Side-chain replacements in a nanobody designed against a carboxymuconolactone decarboxylase-like protein

The target is a carboxymuconolactone decarboxylase-like domain-containing protein from Methanobacteriaceae: MNTAHENCKINVEEILKKINSYFGFVPKIFQVLSENPPALKVYFDKVEVMMVDDTLPPLTKEFVSIGAAAALGSPHCLNTHLEVASEFGATNEQLLLAIILGTTIAETTALSKSLRVYDEFKKD

The starting binder is a 119-residue nanobody (VHH): QVQLQESGGGLVQAGGSLRLSCAASGSTDNIRRSGWYRQAPGKLRELVAAIMVLYSPYYADSVKGRFTISRDNAKNTVYLQMNSLKAEDTAVYYCNAIQKINREKTSYWGQGTQVTVSS

Backbone model:
Amino acid sequence: MNTAHENCKINVEEILKKINSYFGFVPKIFQVLSENPPALKVYFDKVEVMMVDDTLPPLTKEFVSIGAAAALGSPHCLNTHLEVASEFGATNEQLLLAIILGTTIAETTALSKSLRVYDEFKKD
Amino acid sequence: QVQLQESGGGLVQAGGSLRLSCAASGSTDNIRRSGWYRQAPGKLRELVAAIMVLYSPYYADSVKGRFTISRDNAKNTVYLQMNSLKAEDTAVYYCNAIQKINREKTSYWGQGTQVTVSS
Repeated sequence: MNTAHENCKINVEEILKKINSYFGFVPKIFQVLSENPPALKVYFDKVEVMMVDDTLPPLTKEFVSIGAAAALGSPHCLNTHLEVASEFGATNEQLLLAIILGTTIAETTALSKSLRVYDEFKKD
Repeated sequence: QVQLQESGGGLVQAGGSLRLSCAASGSTDNIRRSGWYRQAPGKLRELVAAIMVLYSPYYADSVKGRFTISRDNAKNTVYLQMNSLKAEDTAVYYCNAIQKINREKTSYWGQGTQVTVSS
């Protein structure tokens, strides 16, 4: 039933404006999601709740995001979180360490899975 | 191309309150962060409070619970409500804005407004 989508229409432009101010452009994922306003809103609201949450200090949340973006190979997310972390006072040394930690976990995962296969291959 | 104008500074007794305003004019689209810094004589400029898109307001530990930052989007104005003022809050207060357009970041500063807290 498509009538539920029109009940959310009022928030799309506001959501995209916030995204644009944060990134300096509107990433493709949000452009495509805006074709389904309820999906865009639910996704954006989850992100906003997580960003507003103060269980972790702001800089700690940025280091987590940097590590994840680095491990997943997401250059636009990585660049934005590096900038925001720097604005919260992170040093370049800290930023580089966060990247290295994230990519090391990704490497270890790939190596672990591959070596298990190799070990099984070696069995006669 | 963003101009920032602070107002609301002045002399106040300890325990009193002041409200600083920072009016932004010019090409004010895509401001990602607005904030207040202060600089006391002989000291380094320090971040006091900030509002950033998608984040909770930030406060320095020295002002947390006493100061409140807020924004009026219709007026392009950021406020710093300063309650329970102490002598240590005496400083020049500067408004700052960070604008992000086409992946380029630009930082803007106001001229400053003096806050003096007397015993």

Residues are numbered sequentially along each chain, not by an antibody scheme. Nothing here is measured experimentally: all structures and effects on binding are computational predictions.

The site is largely helical. Target Y22, F44, M51, V84 and F88 offer hydrophobic surface, and target E83 and E87 form an acidic patch. Loops around target G24 and D53 also border the binder. In the starting model, binder CDR2 covers the hydrophobic surface with M52, L54 and Y55, while binder R32 (CDR1), K100 and K105 (both CDR3) form salt bridges with the acidic patch. Each variant is made from and compared with the running best, initially the starting design.

(1) I31→S/V53→Q makes two aliphatic side chains polar. Binder I31 in CDR1 only grazes target S21, and binder V53 in CDR2 rests against target K18. The variant is predicted to bind less strongly and is set aside. The model cannot place it reliably, so its contacts are unknown. Glutamine may suit the hydrocarbon stem of the target lysine less well than valine does, but either replacement could be responsible.

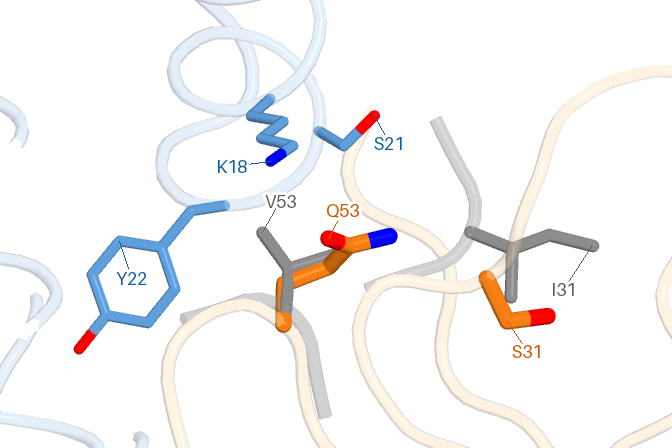
V53→Q and I31→S near target K18, S21 and Y22, with old side chains in gray, new ones in orange and target residues in blue. Throughout, dashed lines are the polar contacts of just the one model drawn; the description keeps to bonds found in a majority of the models.

(2) Y55→N/K100→W alters CDR2 and CDR3. Binder Y55 hydrogen-bonds to target Y22 and E62 and lies against target M51, V84 and F88. Binder K100 touches target F23 and G24 and pairs with target E83. If these replacements are introduced, binding is expected to weaken, so the starting design stays. No dependable bound arrangement emerges. Tryptophan cannot supply the salt bridge, and asparagine offers less nonpolar surface than tyrosine, but the cost of each cannot be separated.

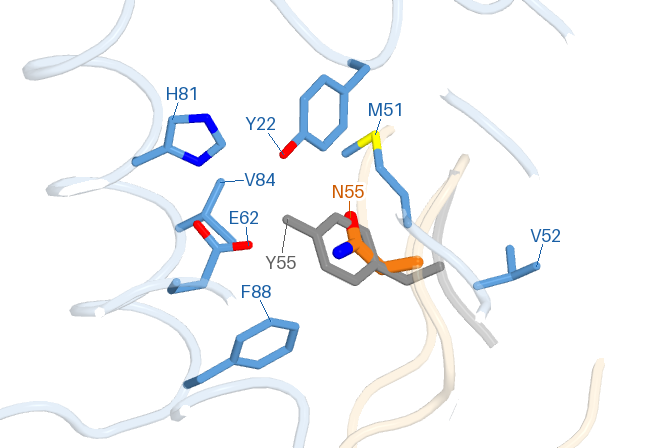
Y55→N among target Y22, M51, E62, V84 and F88.

(3) L54→R/R103→K replaces a CDR2 leucine nestled against target Y22, F44 and M51, together with a CDR3 arginine that touches target F25. For this pair, the prediction is looser binding, and neither replacement is kept. The variant's position on the target is uncertain. Because R103→K preserves the charge, the likelier problem is L54→R, which would put a long, charged side chain among hydrophobic neighbors.

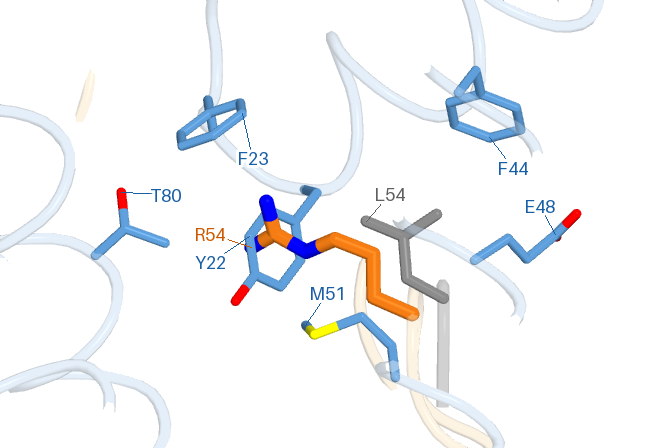
L54→R, with the variant laid onto the earlier design's pose, near target Y22, F44, E48 and M51.

(4) R33→L/R103→F exchanges two arginines for hydrophobic residues. Binder R33 in CDR1 hydrogen-bonds to the backbone of target E87, and binder R103 lies against target F25. The variant is predicted to bind more strongly and becomes the running best. Binder L33 only brushes target E87, while binder F103 meets target H76. Elsewhere, binder R32 gains contact with target V84, and binder Y55 gives up its hydrogen bond and contact with target Y22 while reaching target P58. The gain may reflect this adjusted fit, or the lower cost of removing water from uncharged side chains. Neither replacement can be credited alone.

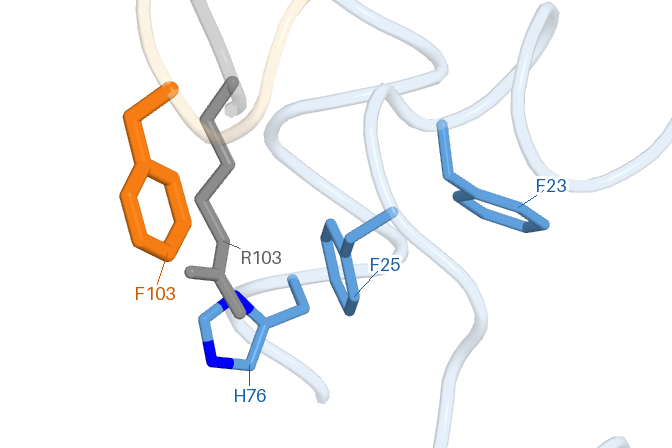
R103→F beside target F23, F25 and H76.

(5) L54→T/K100→R shortens the leucine that contacts target Y22, F44 and M51, and enlarges the basic side chain paired with target E83. With both in place, the computed verdict is impaired binding, and the running best is unchanged. The complex is too uncertain for contacts to be read. Threonine is smaller and more polar than leucine and may cover the hydrophobic surface poorly. Arginine keeps the charge, but its broader end may fit less well beside target F23 and G24.

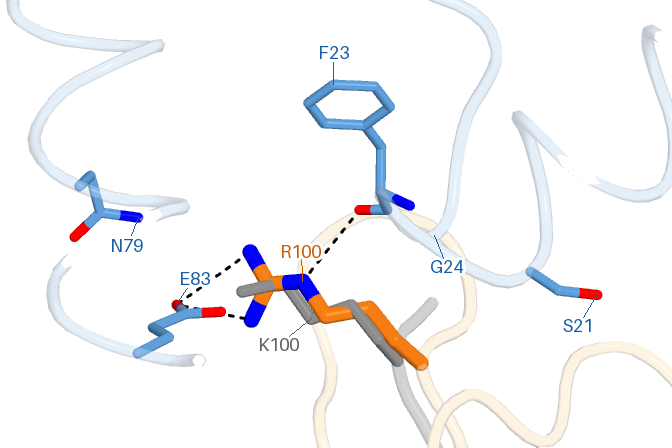
K100→R near target F23, G24, N79 and E83.

(6) K100→H/N102→L changes two CDR3 residues. Binder K100 forms its salt bridge with target E83, and binder N102 shares a backbone-to-backbone hydrogen bond with target G24. This variant is modelled as binding far more loosely and is discarded. No trustworthy placement is found. Histidine is shorter than lysine and mostly neutral, so loss of the salt bridge is a plausible cause. Leucine could in principle keep the backbone bond, although it may change the shape of the loop that presents it.

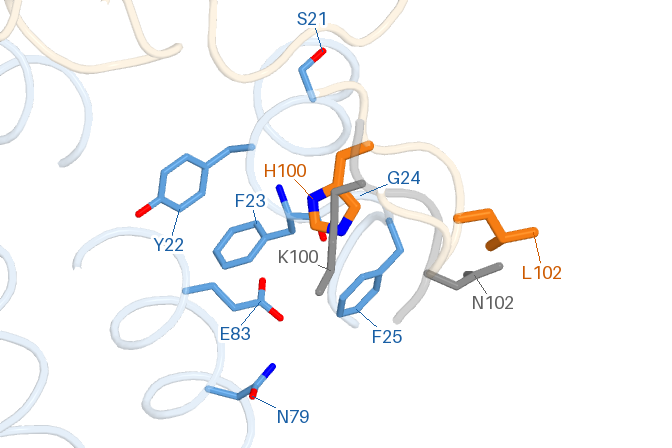
K100→H and N102→L near target F23, G24, F25 and E83.

(7) N30→R/Y55→H replaces a CDR1 asparagine that hydrogen-bonds to target N20, and the tyrosine that now touches target M51, P58 and F88 and bonds to target E62. The variant is predicted to bind about as strongly as the running best and is not adopted. Binder R30 lies along target N20 and bonds to the backbone of target G24, while binder H55 retains only target M51 and F88. Binder L33 and framework L47 gain contact with target F88, but other interactions lapse, including the bond from binder S56 to the backbone of target V52. Gains and losses may cancel, and the bond to target E62 appears dispensable in this setting.

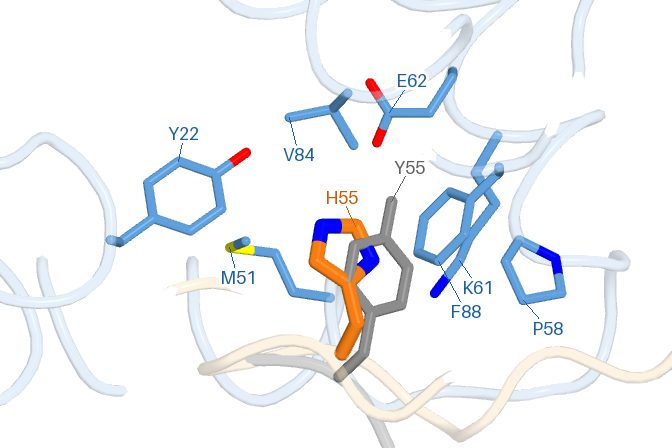
Y55→H among target M51, P58, E62 and F88.

(8) Y55→S/Y58→F changes two CDR2 tyrosines. Binder Y55 contacts target M51, P58, E62 and F88, and binder Y58 leans on target F88. If both replacements are made, the prediction is a large improvement in binding, and the variant becomes the running best. Binder S55 makes only glancing contacts, whereas binder F58 reaches target P58 as well as F88. Binder L33 and L47 also meet target F88, and binder L54 reaches target K18. Binder S56 loses its bond to target V52, and binder F103 leaves target H76. Removing bulk at position 55 may let the surrounding hydrophobic residues settle closer, although the less polar ring at 58 could also contribute.

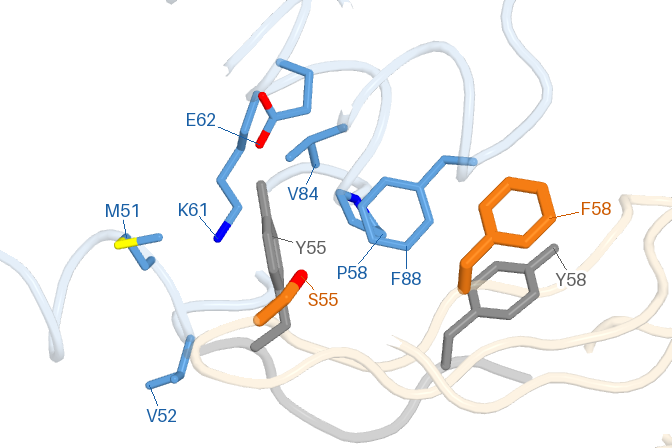
Y55→S and Y58→F near target M51, V52, P58 and F88.

(9) M52→H/F58→Y replaces a CDR2 methionine lying against target V84, E87 and F88, and restores the hydroxyl on the ring that touches target P58 and F88. Here the computed result is much looser binding, so the running best stands. Binder H52 contacts target Y22, V84 and F88. Binder Y58 no longer reaches target P58, and binder L33 loses target F88. Both replacements add polar atoms against a hydrophobic surface, which may explain the decline, but this variant does not show how much each matters.

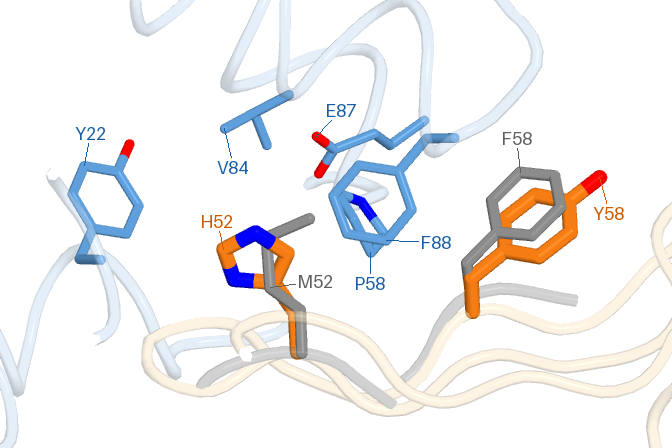
M52→H and F58→Y near target Y22, P58, V84, E87 and F88.

(10) V53→I/S56→P alters two CDR2 residues. In the running best, binder V53 touches target S21 and Y22, and binder S56 touches target D54. The variant is expected to bind far less strongly and is dropped. Its binding geometry cannot be assigned with confidence. Proline restricts the backbone and removes an amide hydrogen, so it may distort CDR2. Crowding by the larger isoleucine is also possible.

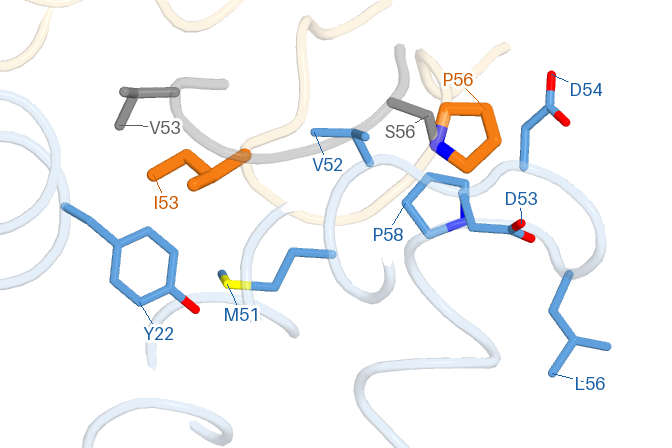
S56→P and V53→I, with the variant laid onto the earlier design's pose, near target Y22, V52, D53 and D54.

(11) S55→M lengthens a side chain that only skims target M51, V52, P58 and F88. If it is introduced, predicted binding is greatly impaired, and serine is retained. Binder M55 makes fuller contact, with target Y22, M51, E62 and F88, and binder M52 gains target Y22, but binder F58 loses target P58. This single replacement supports the inference that position 55 is better kept small. A large residue there can gain contacts of its own while apparently spoiling the fit of a neighbor.

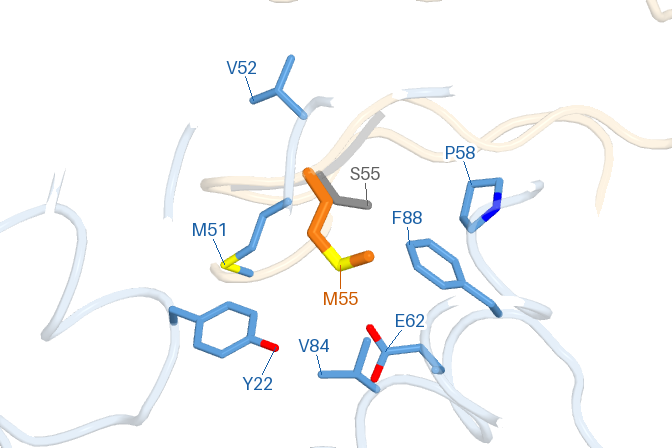
S55→M among target Y22, M51, P58, E62 and F88.

(12) L33→Q/F58→W changes two residues that share target F88. Binder L33 also touches target E87, and binder F58 also touches target P58. For this pair, the model indicates much looser binding, and neither replacement is carried forward. Binder W58 keeps both partners, but binder Q33 scarcely reaches target E87. Binder L47 loses target F88, and binder S56 loses target D54. The polar glutamine, the bulkier tryptophan or both probably loosen the hydrophobic cluster around target F88.

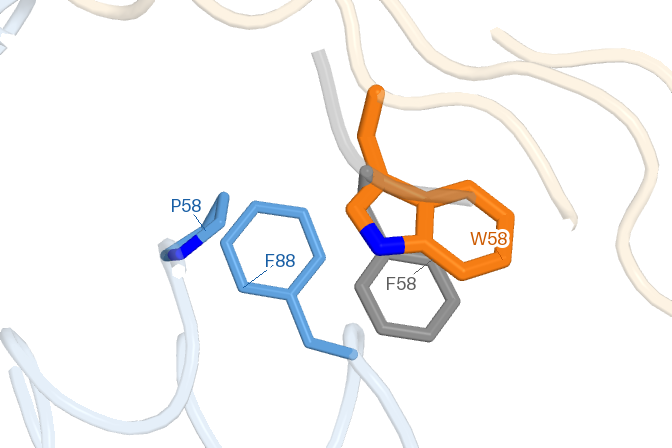
F58→W beside target P58 and F88.

(13) S56→N places an amide at the CDR2 position that rests against target D54. The variant is predicted to bind more strongly and becomes the running best. Binder N56 hydrogen-bonds to target D54 and K61 and to the backbones of target D53 and L56, while its own backbone bonds to that of target M51. It also touches target V52 and P58. Asparagine reaches farther than serine and has separate donor and acceptor groups, which likely suits the polar groups displayed by this target loop.

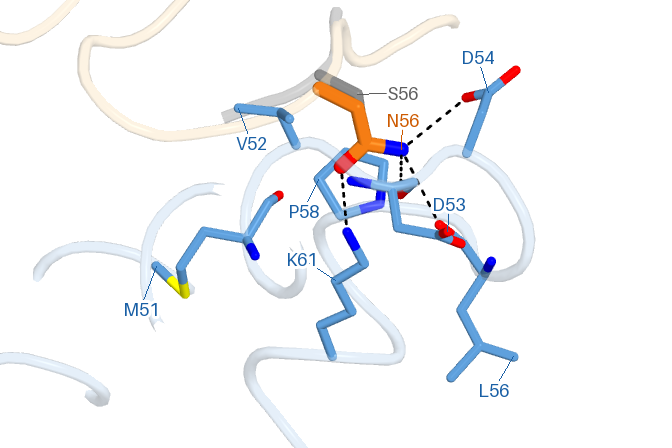
S56→N among target M51, D53, D54, L56 and K61.

(14) M52→H, now on its own, replaces the methionine that contacts target Y22, V84 and F88. With histidine there, the computed verdict is a large loss of binding strength, and methionine stays. Binder H52 touches the same target residues, but binder R32 loses target V84, binder V53 loses target K18, and binder L54 loses target E48. A rigid, polar ring probably conforms to this surface less well than flexible methionine. This replacement could also account for the result of variant 9, leaving the effect of F58→Y unresolved.

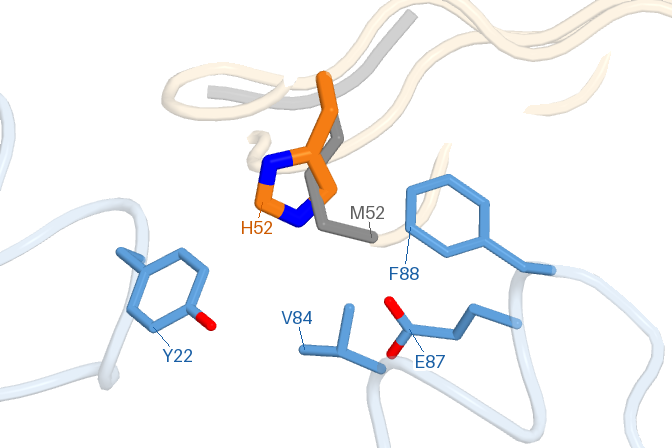
M52→H near target Y22, V84, E87 and F88.

(15) A50→L/K100→R enlarges a CDR2 alanine that touches target F88, and replaces the lysine that contacts target G24 and pairs with target E83. For these replacements, the prediction is far looser binding, and the running best is kept. Binder R100 preserves the salt bridge, and binder L50 still touches target F88, but binder L33 and L47 both lose that ring. New contacts from binder F103 to target H76 and from binder N56 to the backbone of target V52 do not compensate. Leucine may push its neighbors away from target F88, although a cost from arginine cannot be excluded.

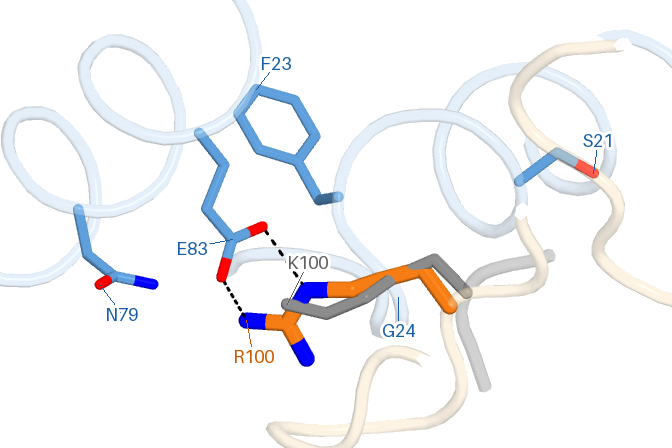
K100→R beside target S21, F23, G24, N79 and E83.

The best design overall is variant 13, which carries R33→L/Y55→S/S56→N/Y58→F/R103→F: QVQLQESGGGLVQAGGSLRLSCAASGSTDNIRLSGWYRQAPGKLRELVAAIMVLSNPFYADSVKGRFTISRDNAKNTVYLQMNSLKAEDTAVYYCNAIQKINFEKTSYWGQGTQVTVSS

It is predicted to bind far more strongly than the starting design, and its interface is modelled with moderate confidence.

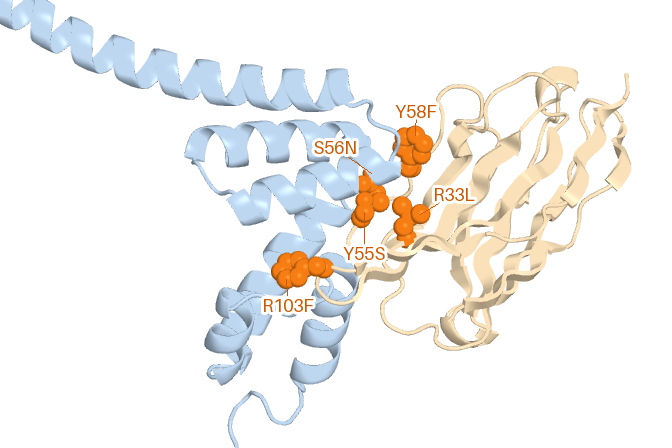
The whole final complex, with the target in pale blue, the binder in pale orange and side chains that differ from the start as orange spheres.

Against this target, the predictions favor a close-fitting hydrophobic center with polar contacts at its edges. Binder L33, L47, A50, M52 and F58 gather around target F88, while binder V53 and L54 cover target K18 and Y22. Single replacements give the clearest preferences: flexible methionine over histidine at binder position 52, small serine over methionine at 55, and asparagine over serine at 56, where it can hydrogen-bond with the target loop. Binder R32, K100 and K105 supply positive charge opposite target E83 and E87, and the backbone of binder N102 bonds to target G24. Every variant lacking K100 fares worse, although each also carries a second replacement. Binder F103 arrives in a favorable pair but makes no contact in the final model.

The predictions argue against a polar ring at binder position 52 and a bulky side chain at 55. Less certainly, because the evidence comes from paired replacements, they also discourage charged or polar residues at 33 and 54, proline at 56, and larger side chains at 50 or 58. They favor side chains that leave their neighbors well seated, since extra contacts at one position can accompany a poorer design.